# Fitting an antibody to a charged and nonpolar face of a monooxygenase

A surface that mixes charged and nonpolar side chains poses a double problem for a binder. Burying nonpolar groups is favorable, but stripping water from the charges beside them is costly unless they find new partners. This was the problem on a largely helical face of the target, an antibiotic biosynthesis monooxygenase from Pseudomonadota.

Target sequence: MTCQVILDIRVKEALLEDFRSWMRRTLPETRAYDGCNNLYIVQNQDDPLALVVIEQWDTRLKYEKYLAWRTETGVVDELVAMLDGEPTFRFFDYFGV

Starting antibody Fv: VH: EVQLVESGGGLVQPGGSLRLSCAASGFTLSNYVESWVRQAPGKGLEWVSVISKGGRTNYADSVKGRFTISRHNSKNTLYLQMNSLRAEDTAVYYCARSIYGLDVWGQGTTVTVSS VL: DIVMTQSPSFLSASVGDRVTITCRASQGLIFIAAWYQQKPGKAPKLLIYAVDDLASGVPSRFSGSGSGTEFTLTISSLQPEDFATYYCQQRYFTGPSTFGQGTKLEIK

Structure prediction before any mutation:
């Protein structure tokens, strides 16, 4: 069943441009990963350090395998180092309306 | 042949210090994630520490502040510095490499903390 | 820390049986499961990574499944060399890894 993933993050103010560059380097592999259908990053207009990553995956398991790969390769640790606080992950089905 | 060999275990008094070494051959440590895992006599596996490809570290709560994981690239060697040792730190200590799980393990080195 | 609870702690079975070992996480957070086999006096060996991926050189009678808080290792037709202790491991993506307490499998 298709899995919608919402990732809420807050980037450290001093690292926002480093984060943009880091995302440009890392996201091509994410978009090519088995089961990734779509991925967008949006920036809050009222709070530019608050970002939301919006993702669509074939299954939750495929996303979890992708996240495992990023954890094992150390990329998650690089992400967390640029964040102010912990990221929040939420998983959704389409509501059907 | 891909191999990890631990060394530096021994008998140490409570409050003492010890440094474990893990020599890698057949691969470059800095291209992988490495962990220390320990096993007390007759007990199960306990994760101790990790160092990422980029050098970021994390520790089990039971050892945080007392143990330090590090990697020496020119020696292709992983280290675990253990300070303020306690009797409950007595175990066989394994180093292990990860890409998608701990796929390469050393043979283990024994640390005994006793008066 | 996330606690991983294995079930059963001990299992006795005959050659040819199907056996199932379950690992339950204390929290429904994002994590991966791996499974390890350990024989007495030896380092653990990786069997399954990323929930259901078979490690290199591991016989196809081993399989993994699960999601969320519950993960399962299955041996479809037990062999004499499968006598060992089995451990699950989880990694919470930003936190410490944890192992289950182990399942000792005895074969008659």
């Amino acid at each position: 069943m298709t899995c919608q993933v919402i990732l809420d993050i807050r980037v450290k103010e001093a690292l926002l441009e480093d984060f943009r560059s880091w995302m440009r380097r890392t996201l091509p592999e994410t978009r090519a990963y088995d089961g990734c259908n779509n991925l967008y990053i949006v920036q809050n207009q009222d709070d530019p350090l608050a970002l939301v990553v919006i993702e669509q995956w074939d299954t939750r398991l495929k996303y979890e395998k992708y996240l495992a790969w990023r954890t094992e390769t150390g990329v998650v640790d690089e992400l967390v180092a640029m964040l102010d606080g912990e990221p929040t992950f939420r998983f959704f089905d389409y509501f059907g309306v | 042949e891909v191999q990890l060999v631990e060394s530096g275990g021994g008998l140490v008094q409570p409050g003492g210090s010890l440094r474990l070494s893990c020599a890698a051959s057949g691969f470059t440590l800095s291209n992988y994630v490495e962990s220390w895992v320990r096993q007390a006599p007759g007990k199960g596996l306990e994760w101790v520490s990790v160092i990422s490809k980029g050098g970021r570290t994390n520790y089990a709560d039971s050892v945080k502040g007392r143990f330090t994981i590090s990697r020496h690239n020119s020696k292709n060697t992983l280290y675990l510095q253990m300070n303020s040792l306690r009797a409950e730190d007595t175990a066989v200590y394994y180093c292990a490499r990860s890409i998608y799980g701990l796929d390469v393990w050393g043979q283990g080195t024994t640390v005994t903390v006793s008066s | 820390d996330i606690v991983m609870t294995q079930s059963p702690s001990f299992l006795s079975a005959s050659v040819g049986d199907r056996v199932t070992i379950t690992c339950r996480a204390s929290q429904g957070l994002i994590f991966i499961a791996a499974w390890y086999q350990q024989k007495p006096g030896k380092a653990p060996k990786l069997l399954i990574y990323a929930v259901d991926d078979l490690a290199s050189g591991v016989p196809s009678r081993f399989s993994g499944s699960g999601s969320g808080t519950e993960f399962t290792l299955t041996i479809s037709s037990l062999q004499p060399e499968d006598f060992a202790t089995y451990y699950c491991q989880q990694r919470y993506f930003t936190g410490p890894s944890t192992f289950g307490q182990g399942t000792k499998l005895e074969i008659k």

All structures and binding effects described here were computed, not measured. The prefixes H: and L: mark the binder's heavy and light chains, and residues without a prefix belong to the target. Numbering is sequential along each chain rather than by an antibody scheme. Each trial made one or more swaps in the parent sequence, meaning the best design up to that point.

## Trial 1: H:K53Y

H:Lys53, in CDR-H2, rested against the target's Thr73 before being swapped for tyrosine. Relative to the parent sequence, H:K53Y weakened the predicted association with the target, and it was dropped.

The tyrosine reached Gly74 as well as Thr73, so wider contact was no guarantee of improvement. The lost positive charge may have suited a neighborhood containing the acidic Glu72 and Asp77.

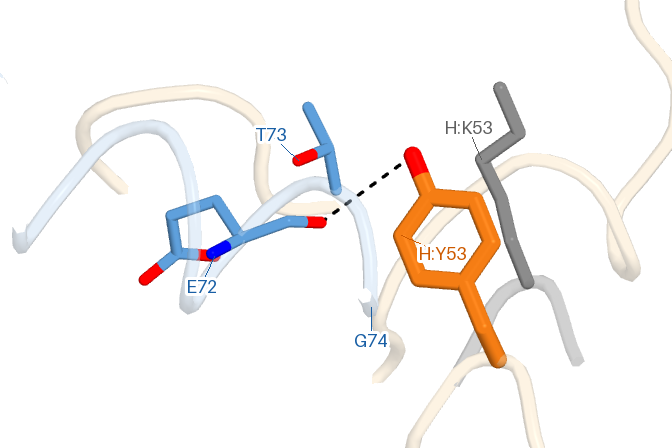
The H:K53Y swap is shown beside Glu72, Thr73 and Gly74, with the old side chain gray, the new one orange and the target's residues blue. Here and below, any dashes link polar atoms that lie close in one sampled model; only those that persist from model to model count as bonds in the text.

## Trial 2: H:V33I + H:G54N + L:F31G + L:F93W

H:Val33 in CDR-H1 lay against Glu72, while H:Gly54 in CDR-H2 had no steady contact. L:Phe31 in CDR-L1 grazed Glu64, and L:Phe93 in CDR-L3 sat among the nonpolar Leu67, Val76, Pro87 and Phe89. Judged against the parent sequence, the combined variant's modeled hold on the target was firmer, and all four swaps were carried forward.

H:Ile33 covered Thr71 and Glu72, and H:Asn54 hydrogen-bonded to the Gly74 backbone while leaning on Asp77. L:Trp93 kept the phenylalanine's partners and added Val80. L:Gly31 still only grazed Glu64, but neighboring L:Ile32 now packed against that residue. Fuller nonpolar coverage and the new hydrogen bond were plausible contributors, although no single swap could be credited.

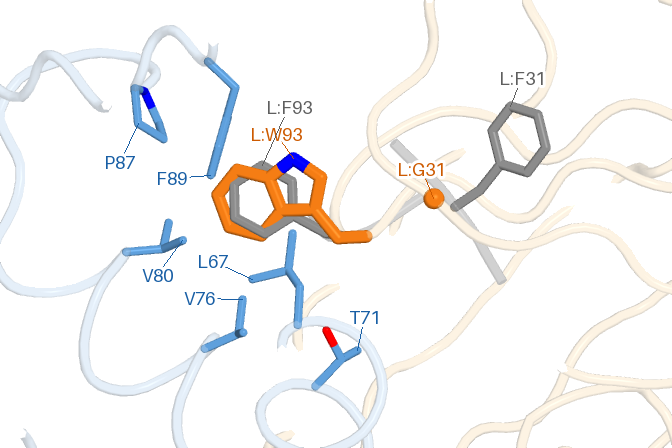
L:F93W and L:F31G are shown with target residues Leu67, Thr71, Val76, Val80, Pro87 and Phe89.

## Trial 3: L:D52Q

L:Asp52, in CDR-L2, formed a salt bridge with Lys65, and this swap replaced its carboxylate with a longer, neutral amide. For the L:D52Q variant, binding was expected to be weaker than that of the parent sequence, so the aspartate stayed.

The glutamine settled against Leu61, and the salt bridge disappeared. Elsewhere, H:Lys53 gained a hydrogen bond to the Glu72 backbone and H:Tyr100 lost contact with Trp69. The new contacts probably could not repay the loss of the charge pair.

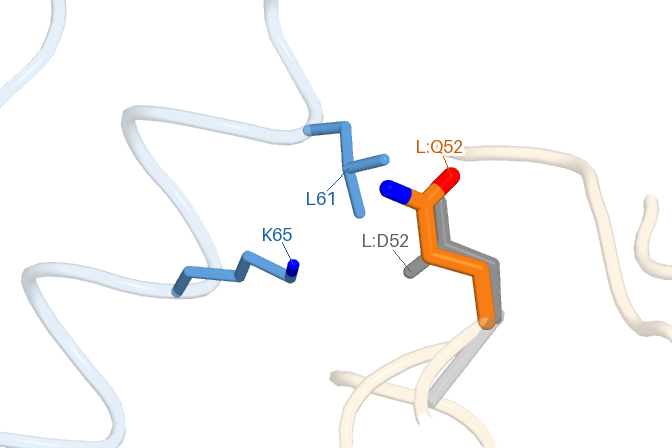
L:D52Q is shown with the target's Leu61 and Lys65.

## Trial 4: H:Y100G

H:Tyr100, in CDR-H3, lay across Ala68, Trp69 and Glu72, and a swap to glycine removed its whole side chain. Once H:Y100G was introduced, the predicted interaction persisted at about the same strength. The parent sequence was retained.

The glycine backbone hydrogen-bonded to Glu72. Hydrogen bonds also appeared between H:Lys53 and the Thr73 backbone, and between the L:Ala50 backbone and Lys65. Either these offset the lost packing, or the ring had contributed less than its size suggested.

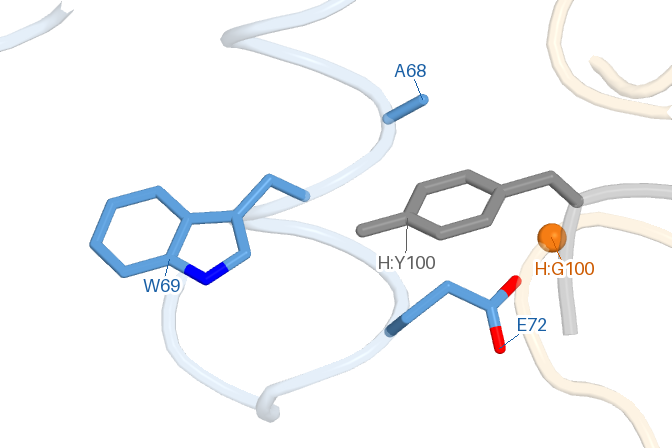
H:Y100G is shown with the target's Ala68, Trp69 and Glu72.

## Trial 5: L:G31P

L:Gly31, in only marginal contact with Glu64, was swapped for proline. When L:G31P was introduced into the parent sequence, computed binding was greatly weakened, and the swap was discarded.

Proline touched Glu64 just as lightly, but contacts changed around it. L:Ile30 left Phe91, H:Asn54 lost its bond to Gly74, and the L:Gly28 backbone gained one to Arg60. Proline restricts backbone angles and lacks an amide hydrogen, so it may have distorted CDR-L1.

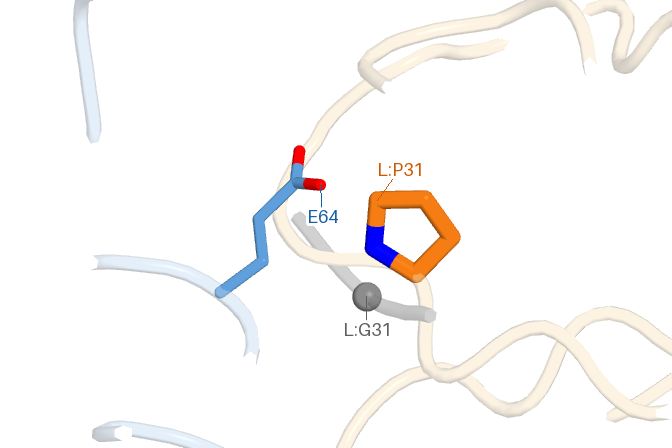
L:G31P is shown beside the target's Glu64.

## Trial 6: H:S98G + H:I99L + L:G31D + L:D53N

H:Ser98 and H:Ile99 in CDR-H3 both skimmed Glu72, L:Gly31 skimmed Glu64, and L:Asp53 in CDR-L2 formed a salt bridge with Lys65. Modeled together, the four swaps appeared to impair binding severely, and none was kept.

The variant could not be placed reliably on the target, so its contacts were unknown. Removing a charged partner of Lys65, putting an acid near Glu64 and loosening CDR-H3 with glycine were all possible causes that this trial could not separate.

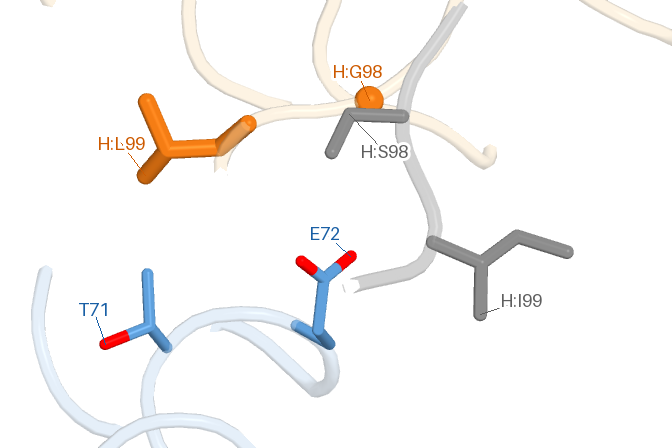
H:I99L and H:S98G are shown near the target's Thr71 and Glu72, with the variant laid onto the earlier design's pose.

## Trial 7: L:T94M

L:Thr94, in CDR-L3, made glancing contact with Val76, Val80 and Glu86. Relative to the parent sequence, L:T94M did not appreciably alter the predicted association, and threonine was retained.

Methionine packed against Val80. The benefit of that nonpolar contact may have been canceled by the cost of ordering a long, flexible side chain.

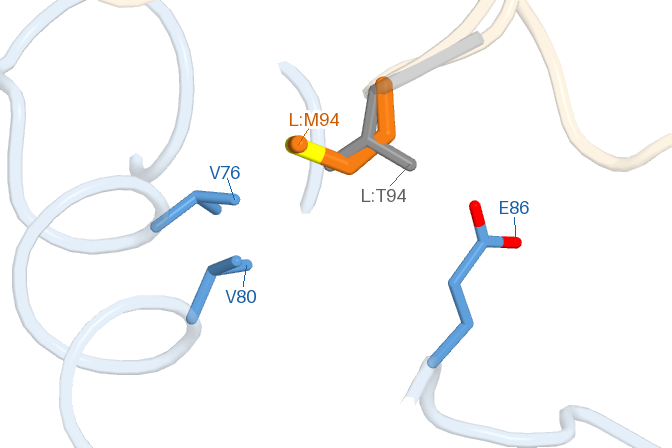
L:T94M is shown with the target's Val76, Val80 and Glu86.

## Trial 8: L:D52I

L:Asp52, still paired with Lys65, was swapped for the branched, nonpolar isoleucine. Judged against the parent sequence, the L:D52I variant's predicted hold was far looser, and the aspartate again stayed.

No trustworthy model of the complex emerged. Together with the glutamine result, this suggested that the position needed its negative charge. Isoleucine may have fared worse because it offered no polar group at all near the lysine.

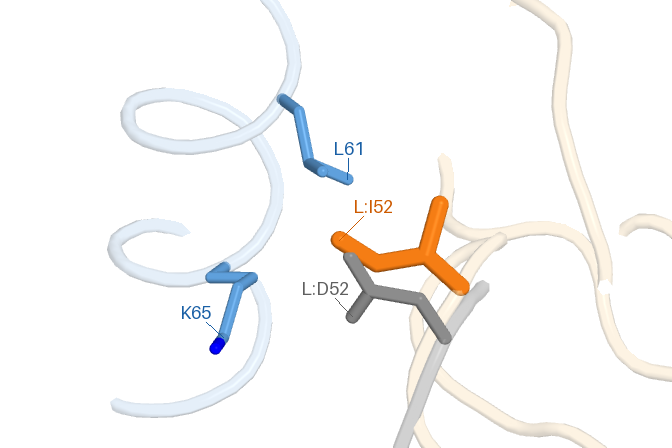
L:D52I is shown with the target's Leu61 and Lys65.

## Trial 9: H:Y100T

H:Tyr100, which covered Ala68, Trp69 and Glu72, was this time swapped for threonine. For the H:Y100T variant, binding was expected to be on par with that of the parent sequence, which remained in place.

Threonine only brushed Glu72, and H:Lys53 again bonded to the Thr73 backbone. With both glycine and threonine tolerated, the aromatic ring seemed dispensable despite its broad contact.

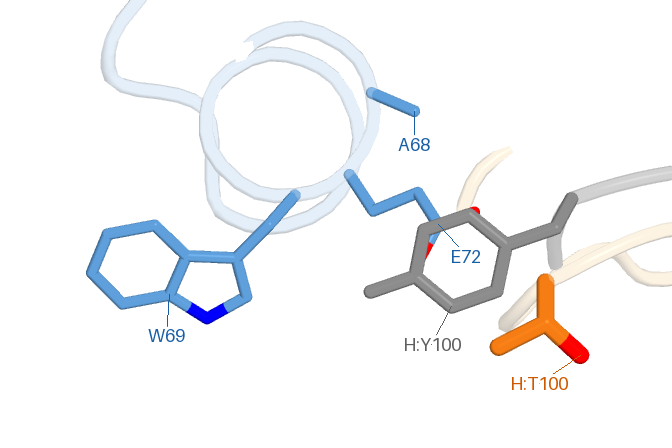
H:Y100T is shown with the target's Ala68, Trp69 and Glu72.

## Trial 10: H:S98R

H:Ser98, just within reach of Glu72, was swapped for the long, positively charged arginine. Once H:S98R was introduced, the computed strength of the interaction stayed much the same, and the swap was not adopted.

Arginine formed a salt bridge with Glu72, and H:Lys53 bonded to that residue's backbone, while H:Asn54 lost its bond to Gly74. Glu72 had been paired with L:Arg91 from the start, so another cation perhaps gained too little to outweigh its desolvation.

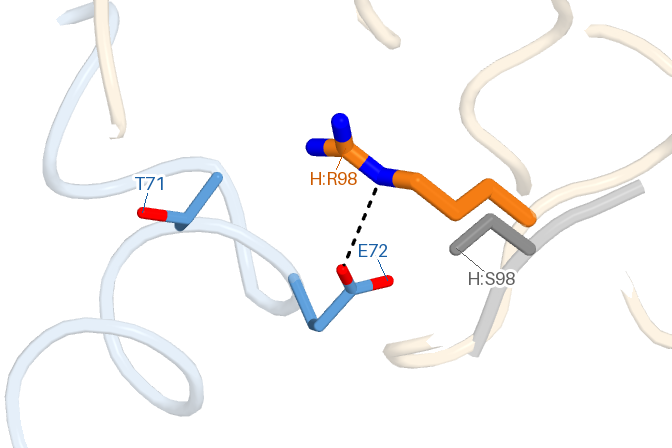
H:S98R is shown with the target's Thr71 and Glu72.

## Trial 11: H:N54L

H:Asn54 hydrogen-bonded to the Gly74 backbone and rested on Asp77. When H:N54L was introduced into the parent sequence, predicted binding was left essentially unchanged, and asparagine was kept.

Leucine lay against Asp77 and Glu78 and bonded to Asp77 through its backbone. H:Lys53 meanwhile contacted Gly74 and bonded to the Glu72 backbone. The asparagine's hydrogen bond therefore seemed replaceable.

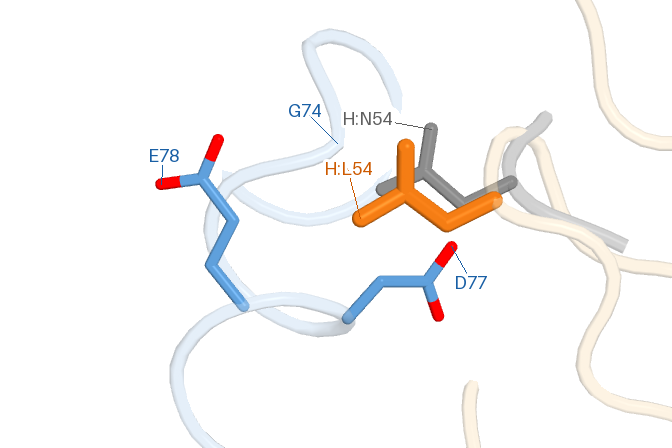
H:N54L is shown with the target's Gly74, Asp77 and Glu78.

## Trial 12: L:V51L

L:Val51, in CDR-L2, made nonpolar contact with Leu61. The swap modeled here, L:V51L, added one carbon and appeared to impair binding, so valine stayed.

Leucine kept the Leu61 contact and also reached Glu64, so no lost contact explained the result. Crowding, or partial burial of the glutamate by a nonpolar group, was a possible cause.

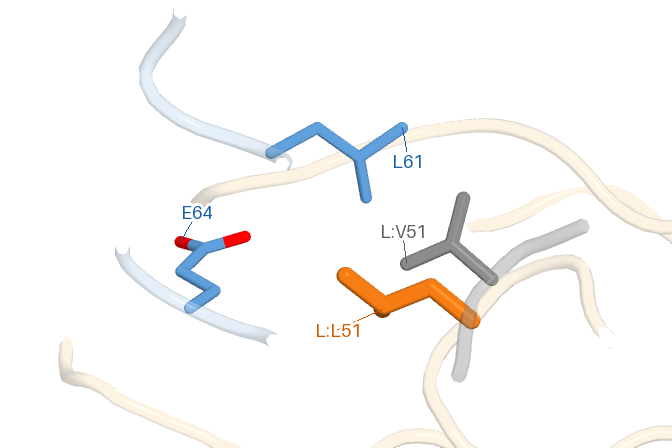
L:V51L is shown with the target's Leu61 and Glu64.

## Trial 13: H:I33L + H:R56K + L:L29F + L:D53F

H:Ile33 lay against Thr71 and Glu72, and L:Leu29 in CDR-L1 grazed Arg60. Salt bridges joined H:Arg56 in CDR-H2 to Asp77 and L:Asp53 to Lys65. Relative to the parent sequence, the four swaps greatly weakened the predicted association, and all were dropped.

H:Lys56 and L:Phe53 still touched Asp77 and Lys65, respectively, but without salt bridges. H:Leu33 kept only Glu72, and L:Phe29 remained at the fringe of Arg60. H:Tyr100 also lost its packing against Glu72, as did L:Ile30 against Phe89. The missing charge pairs were a likely cause, though no swap was tested alone.

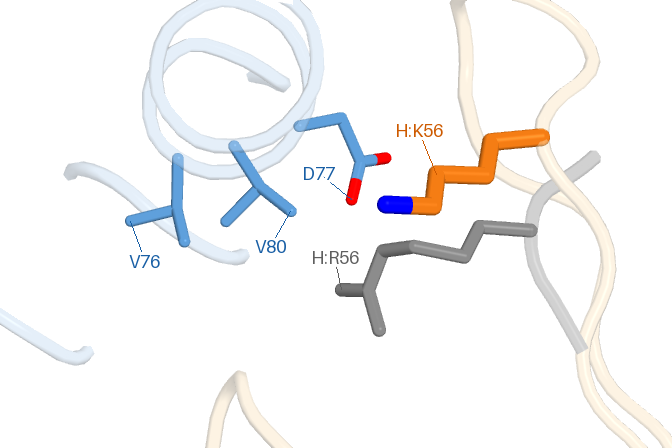
H:R56K is shown with the target's Val76, Asp77 and Val80.

## Trial 14: H:I33K

H:Ile33, packed against Thr71 and Glu72, was swapped for lysine. Judged against the parent sequence, the H:I33K variant's modeled hold was looser, and isoleucine was retained.

Lysine made no salt bridge with Glu72 and scarcely reached Thr71, and the bond between H:Asn54 and Gly74 was lost. Despite the nearby acid, this position seemed better served by compact nonpolar packing than by a positive charge.

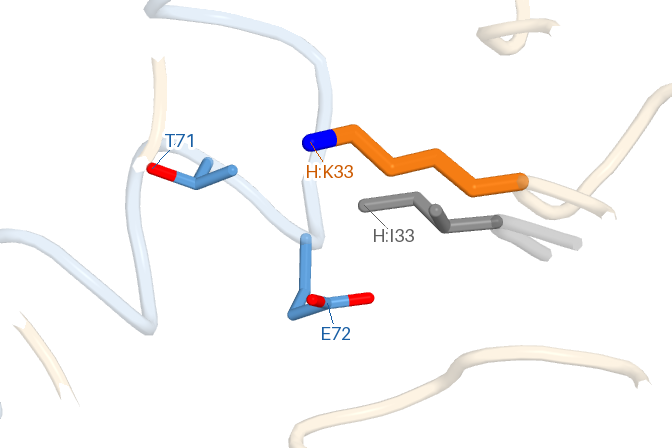
H:I33K is shown with the target's Thr71 and Glu72.

## Trial 15: H:T57I

H:Thr57, in CDR-H2, had no steady contact with the target. For the H:T57I variant, binding was expected to be stronger than that of the parent sequence, and the swap was carried forward.

Isoleucine made no steady contact either, although the L:Trp93 backbone gained a hydrogen bond to Thr71. The effect was presumably indirect, and the contacts did not reveal how it arose.

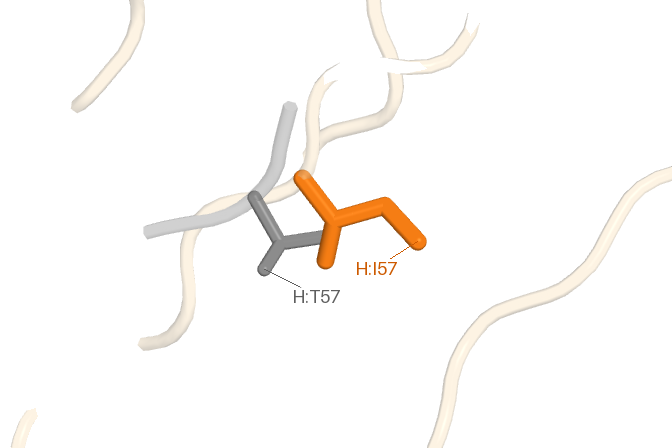
H:T57I is shown with no target residue close enough to be drawn.

## Trial 16: L:I30V

L:Ile30, in CDR-L1, sat against Phe89 and Phe91 on a target strand, and valine shortened it by one carbon. Once L:I30V was introduced, the predicted interaction strengthened, and the swap was kept.

Valine touched the same aromatic residues, so the contacts did not explain the gain. The smaller side chain may have fitted with less strain.

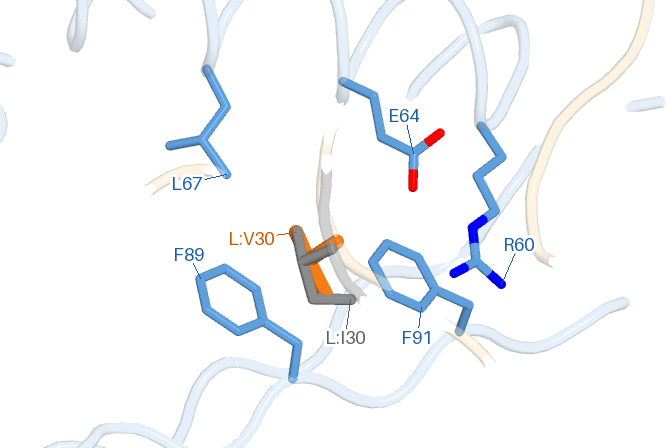
L:I30V is shown with the target's Arg60, Glu64, Leu67, Phe89 and Phe91.

## The final design and what the target favored

The best design carried H:V33I + H:G54N + H:T57I + L:I30V + L:F31G + L:F93W. It was predicted to bind far better than the starting antibody, and its interface was modeled with confidence.

Final sequence: VH: EVQLVESGGGLVQPGGSLRLSCAASGFTLSNYIESWVRQAPGKGLEWVSVISKNGRINYADSVKGRFTISRHNSKNTLYLQMNSLRAEDTAVYYCARSIYGLDVWGQGTTVTVSS VL: DIVMTQSPSFLSASVGDRVTITCRASQGLVGIAAWYQQKPGKAPKLLIYAVDDLASGVPSRFSGSGSGTEFTLTISSLQPEDFATYYCQQRYWTGPSTFGQGTKLEIK

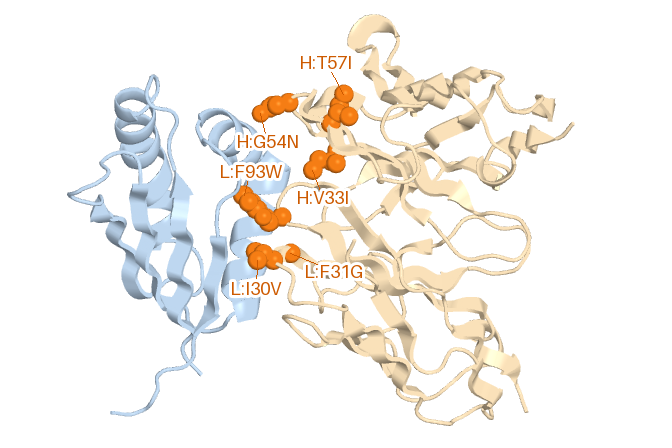
The whole final complex is shown with the target pale blue, the binder pale orange and the side chains that differ from the start as orange spheres.

The predictions favored matched charges along the helical face. Aspartates at L:52 and L:53 met Lys65, with single-swap evidence only for L:52, while L:Arg91 met Glu72 and H:Arg56 met Asp77. H:Ser52 and H:Asn54 added hydrogen bonds around Asp77 and Gly74, though leucine served about as well at H:54.

They also favored nonpolar side chains sized to their sites. The best design placed tryptophan at L:93 against Leu67, Val76, Leu79, Pro87 and Phe89, and isoleucine at H:33 against Thr71 and Glu72, both inherited from a combined trial. The smaller valine was preferred at L:30, against Phe89 and Phe91, and at L:51, against Leu61. Away from direct contact, isoleucine was preferred to threonine at H:57.

The models argued against an uncharged L:52, proline at L:31, leucine at L:51, lysine at H:33 and tyrosine at H:53. Extra contact at H:98 or L:94 brought no predicted gain, and removing the ring at H:100 brought no predicted loss. Overall, the predictions favored preserving the existing charge pairs and fitting the nonpolar patches closely over simply touching more of the target.